The target was a CoA-binding domain-containing protein from Actinomycetes: MDRYAAGVVHGMGDLAEEVLAAANTIAVVGLSRDPAKAAHGVPAALQAYGFRIIPVHPVADELLGEKVYRSLSDIPEPVDVVDVFRPAPEAAGIAEQAVAIGAKALWLQQGIVSPEARAIAEGAGLDYVEDRCMAVVRAVAGISKN

The starting design was a 73-residue minibinder: MEEIEEEIRRALEKGAYEAYHNGGSARVIIEIFIRIFKKVKSSSSLSSRRRRKLLKRVKAMEKELLEFAEANQ

Computed backbone of the complex, before any changes:
Amino acid sequence: MDRYAAGVVHGMGDLAEEVLAAANTIAVVGLSRDPAKAAHGVPAALQAYGFRIIPVHPVADELLGEKVYRSLSDIPEPVDVVDVFRPAPEAAGIAEQAVAIGAKALWLQQGIVSPEARAIAEGAGLDYVEDRCMAVVRAVAGISKN
Amino acid sequence: MEEIEEEIRRALEKGAYEAYHNGGSARVIIEIFIRIFKKVKSSSSLSSRRRRKLLKRVKAMEKELLEFAEANQ
């Protein structure tokens, strides 16, 4: 085990933790309007800890007090991580968009895996995380941007 | 560093998962954290300094998750 994990909650070699430690701005594709869903609560938790959350949603105008964009390409600022709450068949297209906007990482939430999205992201040099809950990774690592 | 630290990390992930995905039951979170505290306190492989640091982090995380669970009730 790496000495860098001197604090037990730090998982040495855990790319997901490294991605979040380096990130400030997260675009969330499929952020839910429904407060009872993980696709709402997870981004809300990240926002509470100082991350800049940019919602991407097909119809909503405002989520979590933030302006909602229709697509990743509409976002007028740099994005560090694209966080995906969409079904796996959509992930490859979202990966292409994440690459196109120059995101540093693509993150598919817990329950979402896509060999196609992985190939696209990694082939373009993005860090790639799948099947992990971002709020859980943040909390366990103790990461805060506040 | 090692087996105990990884064991504790997995237990912390379980507690965080409960808070963010299962309705945030405070009772379940407390029960999970009681077990985590027992593991840390009873470990023979942790130095006193590492044990103290770990207990402090686990306590802070428990507080954070319970506050989240209460805010979302």

The site on the target was largely helical and rich in small hydrophobic residues: V8, V9, A38, G41, V42, A45, C133, A135, V136, A139, V140 and G142. Its polar side chains were the acidic D14 and E17, the basic R132 and R138, and Y49 and Q110.

All structures were generated by a model, and all effects on binding were computed from them rather than measured. Each step mutated the best binder so far, called the reference, and was compared with it. The first reference was the starting design, for which no reliable bound arrangement was found.

The first step, M61V, made predicted binding stronger. With valine at this position in its helix 3, the binder settled into a defined pose, V61 just grazing the target's A139 and V140. A short, branched side chain may have fitted this hydrophobic surface more easily than a long methionine, though so light a contact hardly explained the gain. M61V entered the reference.

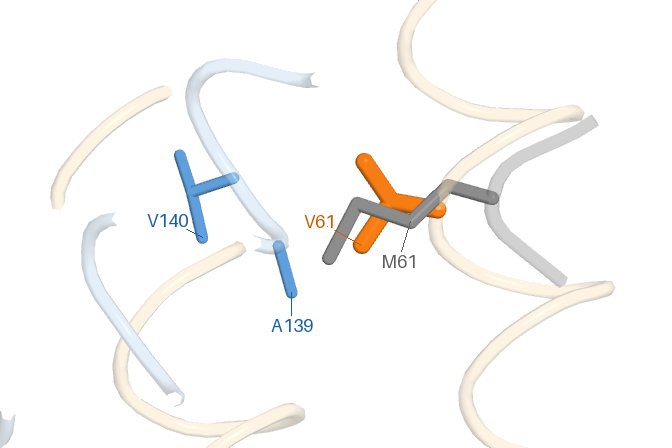
M61V near the target's A139 and V140, with the old side chain in gray, the new one in orange and target residues in blue. The close-ups each come from a single predicted structure, whose polar contacts are dashed; the discussion ignores those that don't recur across predictions.

Y20G, in helix 1, was predicted to destabilize the complex greatly. The tyrosine had lain against the target's A45 and A135, and without it the binder could not be placed reliably. Alanines leave room for a large ring to pack close to the backbone. Glycine offered nothing to fill that room and is also a poor helix former, so both effects may have counted. Y20 stayed.

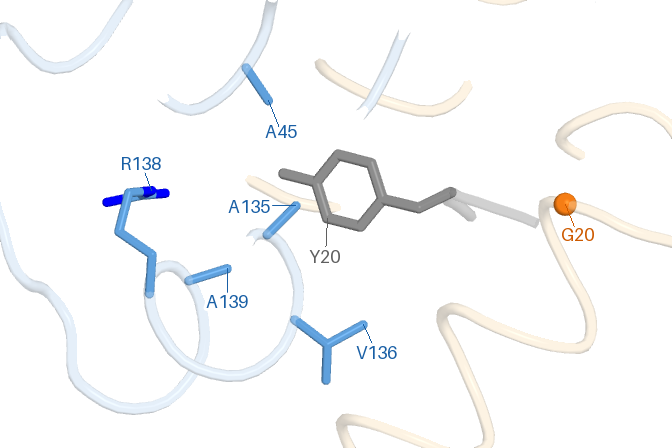
Y20G laid onto the earlier design's pose, with the target's A45, A135, V136, R138 and A139.

With Y17A, also in helix 1, computed binding was essentially unchanged. The tyrosine had packed against the target's Q110, whereas the alanine only brushed V136. Unlike the ring one turn away at position 20, this one appeared dispensable. The mutation was not adopted.

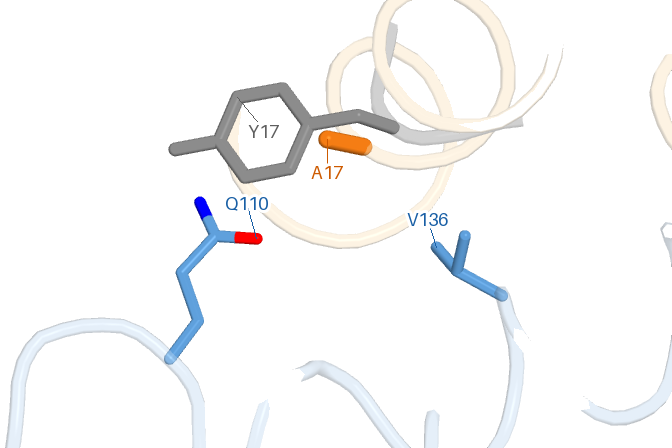
Y17A beside the target's Q110 and V136.

R57F gave a poorer predicted binder. From helix 3, the arginine had hydrogen-bonded to the backbone of the target's V140 and A141, and the variant had no dependable pose. Arginine can donate hydrogen bonds to exposed carbonyls, such as those at the end of a helix. Phenylalanine cannot, which probably mattered here, and R57 was retained.

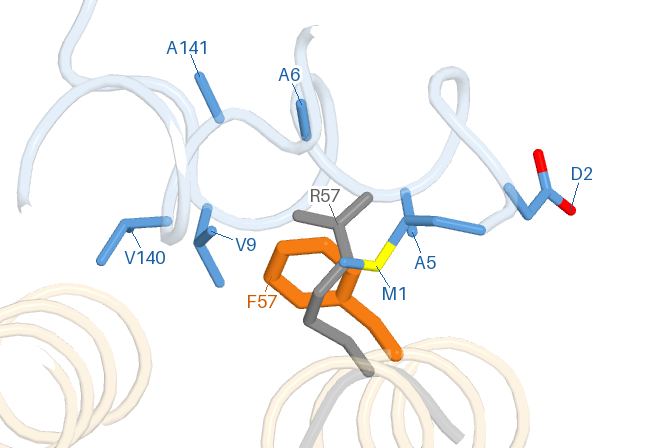
R57F with the target's V140 and A141 and the nearby A5, A6 and V9.

Computed binding went down sharply with A16Y. The alanine, in helix 1, had rested on the target's V136, and with tyrosine the docking became uncertain. The likely cause was crowding: where two helices approach closely, a methyl group fits but a ring pushes them apart. The reference kept A16.

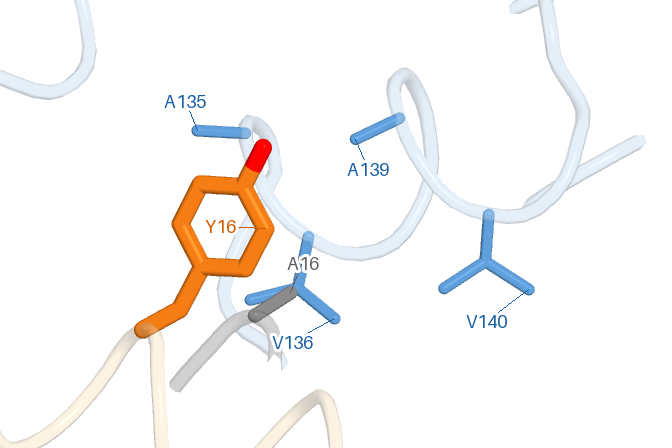
A16Y facing the target's A135, V136, A139 and V140.

The combination E2L/E13Q/R57Q was expected to hurt binding. Position 2 made no lasting contact as either residue. E13, in helix 1, had formed a salt bridge with the target's R132 and packed on V136 and V140, while lying close to the like-charged D14. Glutamine escaped that repulsion but kept only the V136 contact. Q57 still hydrogen-bonded to the backbone of V140, but not to A141. Either loss could have contributed, and none of the mutations was kept.

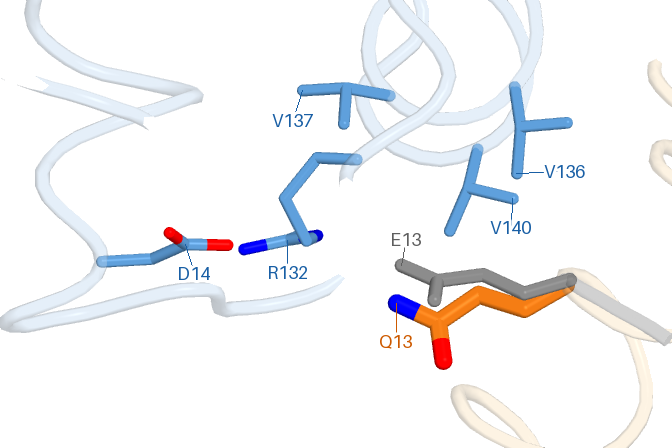
E13Q among the target's D14, R132, V136 and V140.

Predicted binding was weaker after E62P. The glutamate had made no persistent contact with the target, yet the variant lacked a well-defined pose. Proline has no backbone NH to donate to a helix, so it plausibly distorted helix 3, which carried the interface residues R57 and E64. It was discarded.

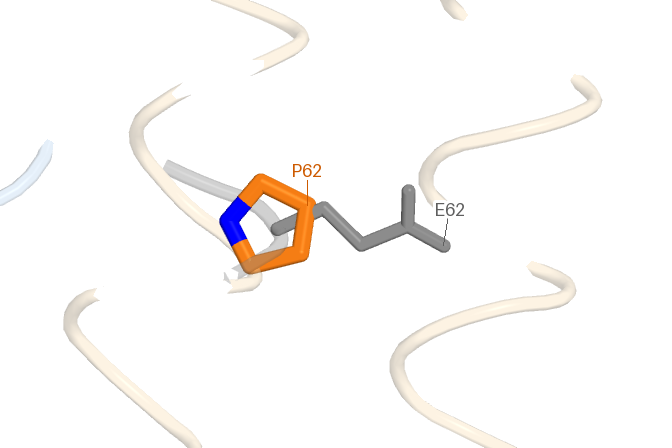
E62P in the binder's helix 3, with no target residue close enough to be drawn.

H21M neither stabilized nor destabilized the predicted complex appreciably. The histidine, in helix 1, had packed on the target's C133, and methionine reached A38 as well. Elsewhere the binder's F68 gained contact with A45, while its E64 lost contact with A139. The patch evidently tolerated a flexible hydrophobic side chain, but H21 remained in the reference.

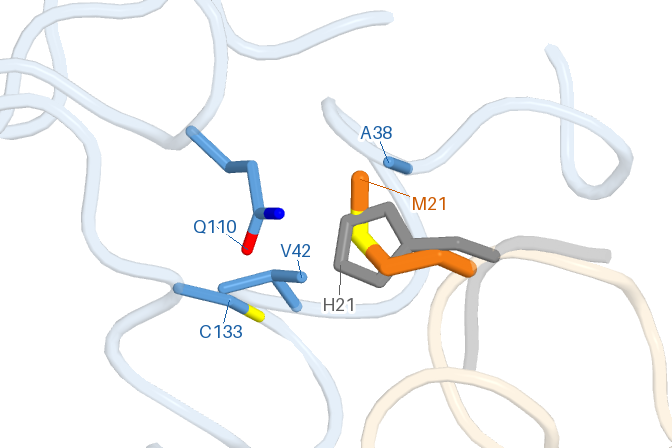
H21M near the target's A38, V42, Q110 and C133.

At the same position, H21K was predicted to destabilize the complex. Lysine found no stable partner to replace the packing on C133, the pose shifted, and the binder's E13 came off the target's V140. Since histidine and methionine had both been accommodated, the full positive charge seemed a poor match for this mostly nonpolar patch. Histidine again stayed.

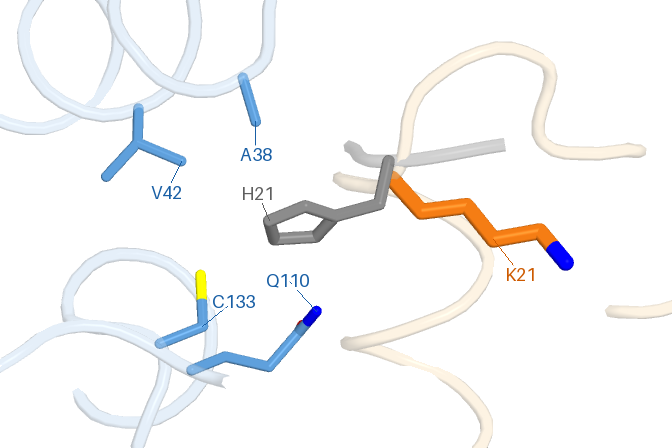
H21K near the target's A38, V42, Q110 and C133.

R9N lowered computed binding. The arginine, in helix 1, had made a salt bridge with the target's D14, and the asparagine variant could not be docked with certainty. Asparagine is short and neutral, so it probably lacked both the reach and the charge that this acidic spot favored. It was not carried forward.

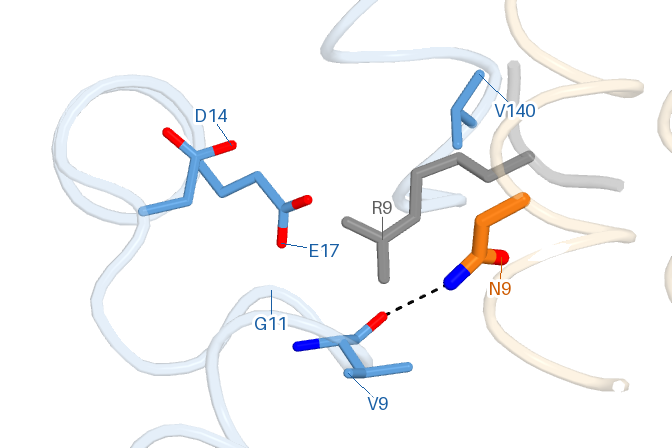
R9N with the target's V9, D14, E17 and V140.

Y17S produced a better predicted binder. The tyrosine's packing on the target's Q110 gave way to glancing contacts between serine and both Q110 and V136, and the binder's H21 now packed on Q110. Removing the ring may have made room for the histidine. Alanine had removed it without benefit, however, so serine's hydroxyl or its effect on local geometry presumably mattered in a way the contacts did not reveal. Y17S joined M61V in the reference.

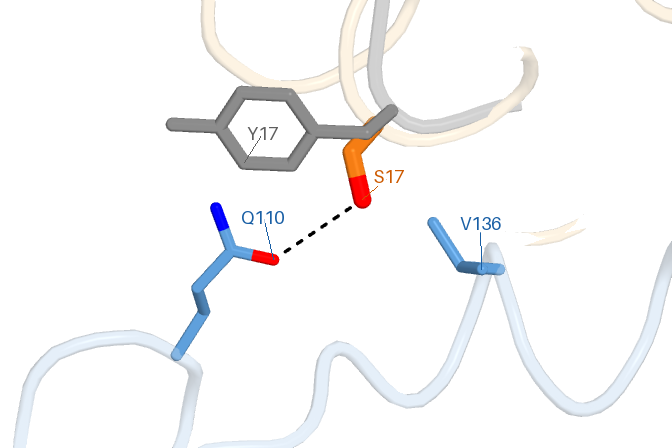
Y17S beside the target's Q110 and V136.

The conservative change R9K was expected to help. Arginine had packed against the target's D14 and paired with its charge, but also lay near the positive R132. Lysine formed salt bridges with both D14 and E17, and the binder's R57 gained a hydrogen bond to the backbone of A139. A compact ammonium group may have sat between the acids better than the broad guanidinium did. K9 became part of the reference.

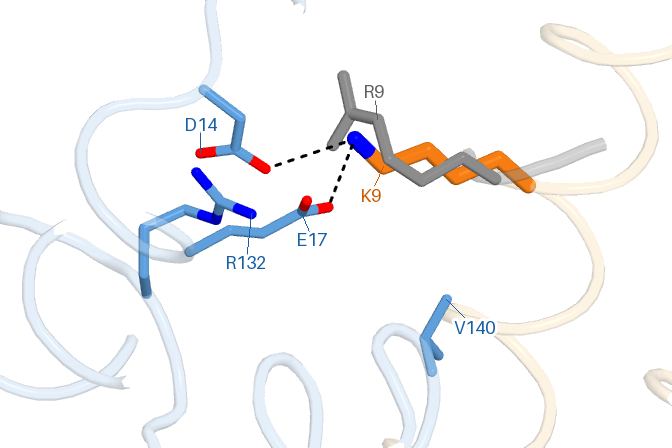
R9K among the target's D14, E17, R132 and V140.

I34S/S45G/V61I left predicted binding about where it was. Position 34, in helix 2, and position 45, in a loop, had no regular contact with the target before or after. Isoleucine at 61 packed on the target's V140, where valine had only skimmed A139 and V140. Any gain from that closer packing could not be separated from the other mutations, and the reference was unchanged.

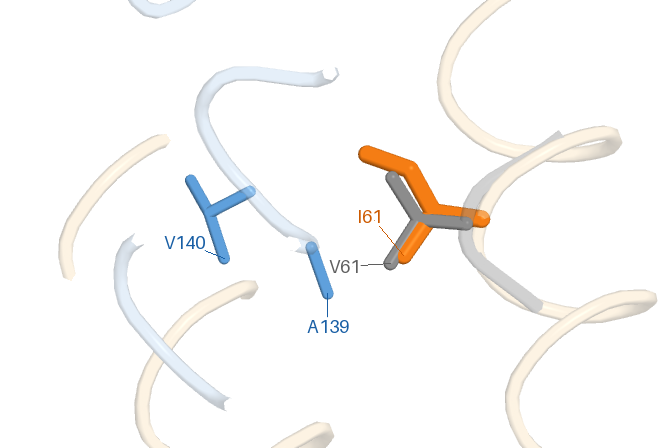
V61I next to the target's A139 and V140.

K9Y/Y20N/E64A gave a much poorer predicted binder, and no trustworthy pose was found. K9 had paired with the target's D14 and E17, and Y20 had covered A45 and A135. E64, in helix 3, had packed on Y49 and A139 and made a salt bridge with R138. The replacements removed the charges at 9 and 64 and the ring at 20 all at once, so the loss could not be assigned to any one of them. The set was dropped.

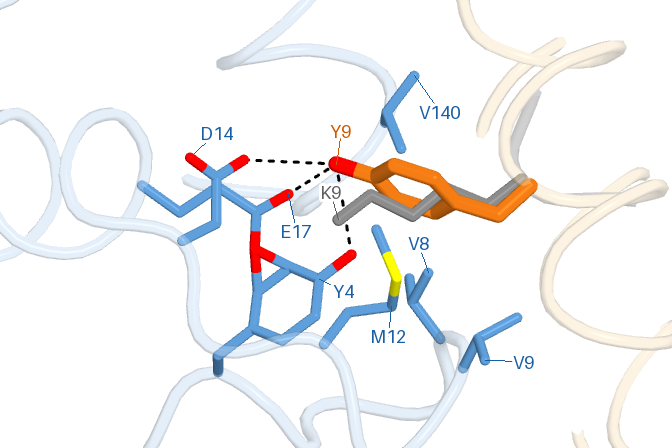
K9Y with the target's V8, V9, D14, E17 and V140.

On its own, S45G weakened predicted binding. Neither residue at this loop position held a contact with the target, although the binder's E64 lost its packing on A139. Glycine may have loosened the loop, but the contacts offered no direct explanation. The result also suggested that I34S, V61I or both had offset this cost in the earlier combination. S45 was kept.

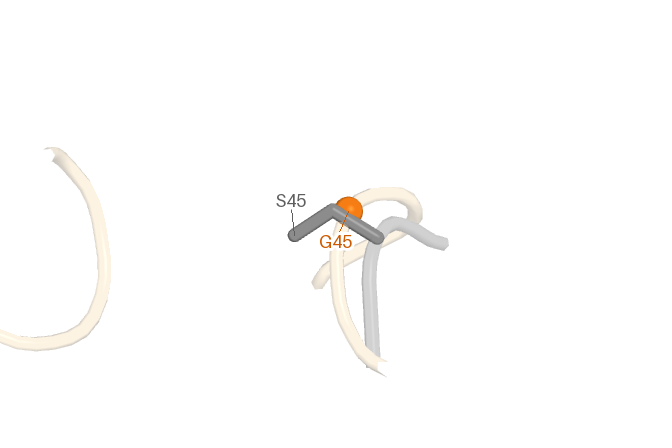
S45G in a binder loop, with no target residue close enough to be drawn.

The charge reversal K9D was expected to hurt severely. The salt bridges with the target's D14 and E17 disappeared, the aspartate made only a faint contact with V140, and the binder's R57 lost its hydrogen bond to the A139 backbone. Repulsion between acids was the probable cause, consistent with lysine and arginine both being favored over asparagine here. K9 remained.

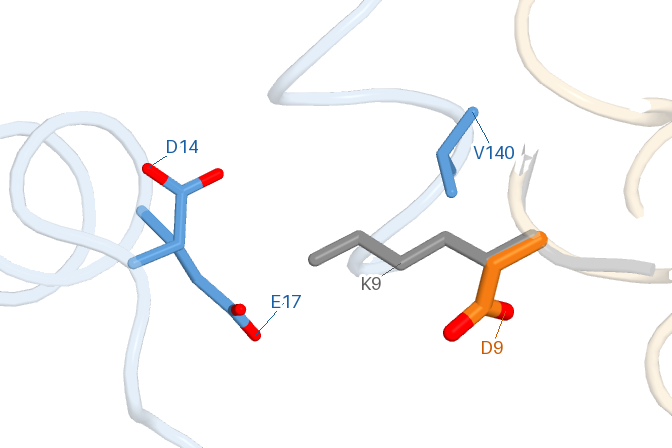
K9D near the target's D14, E17 and V140.

Computed binding went up with E6R/R10E/L65M. Positions 6 and 10, in helix 1, made no sustained contact with the target in either form. M65, in helix 3, just reached the target's A139, which the leucine had not. The binder's Y20 added packing on V136, while its E64 lost packing on A139. The helices may have settled a little differently, but no single mutation could be credited. All three were adopted.

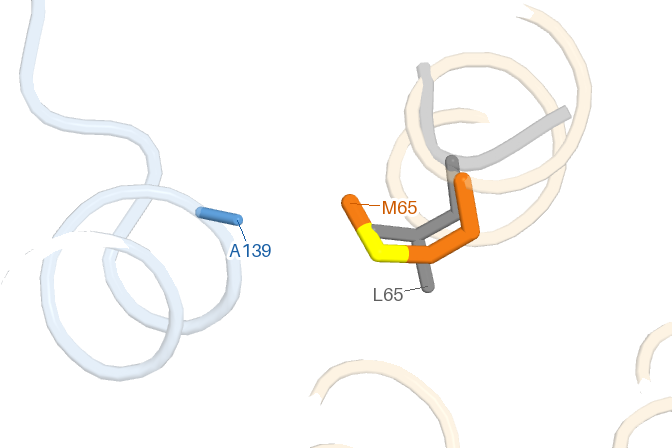
L65M next to the target's A139.

The best design overall therefore carried E6R/R9K/R10E/Y17S/M61V/L65M. It was a far better predicted binder than the start and had a well-defined modelled interface.

Its sequence was: MEEIEREIKEALEKGASEAYHNGGSARVIIEIFIRIFKKVKSSSSLSSRRRRKLLKRVKAVEKEMLEFAEANQ

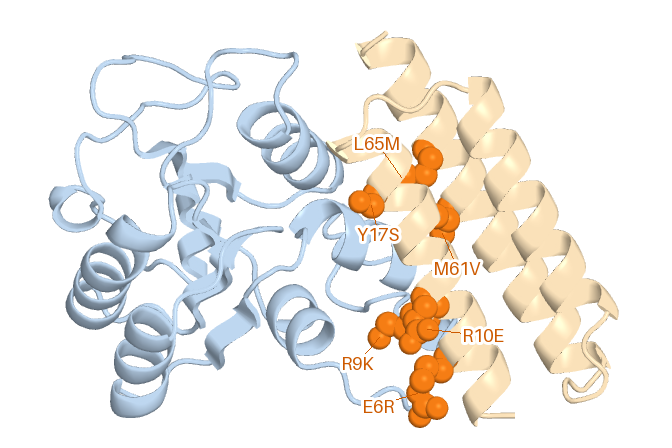
The final complex, with the target in pale blue, the binder in pale orange and the side chains that differ from the start as orange spheres.

Taken together, the predictions favored a binder whose helix 1 covered the target's hydrophobic surface with side chains of matching size. That meant a small A16 against V136, a large aromatic Y20 over A45, A135 and V136, and L12 on V140. Position 21 suited histidine or methionine against C133, and serine did best of the residues tried at 17.

Complementary charges bordered that core. The clearest preference was for a positive residue at binder position 9, with lysine ahead of arginine. In the final model it packed on the target's V9 and paired with D14 and E17, despite R132 still lying nearby. The binder's E13 paired with R132, and its E64 paired with R138 and hydrogen-bonded to Y49, though neither glutamate was tested alone. In helix 3, the predictions preferred valine to methionine at 61, and arginine at 57, which had bonded to the target's backbone in earlier models and packed on V8 in the final one.

The predictions argued against bulk at binder position 16, loss of the ring at 20, lysine at 21, an acidic or short neutral residue at 9, and phenylalanine at 57. Away from the interface, they also disfavored proline within helix 3 and glycine at loop position 45.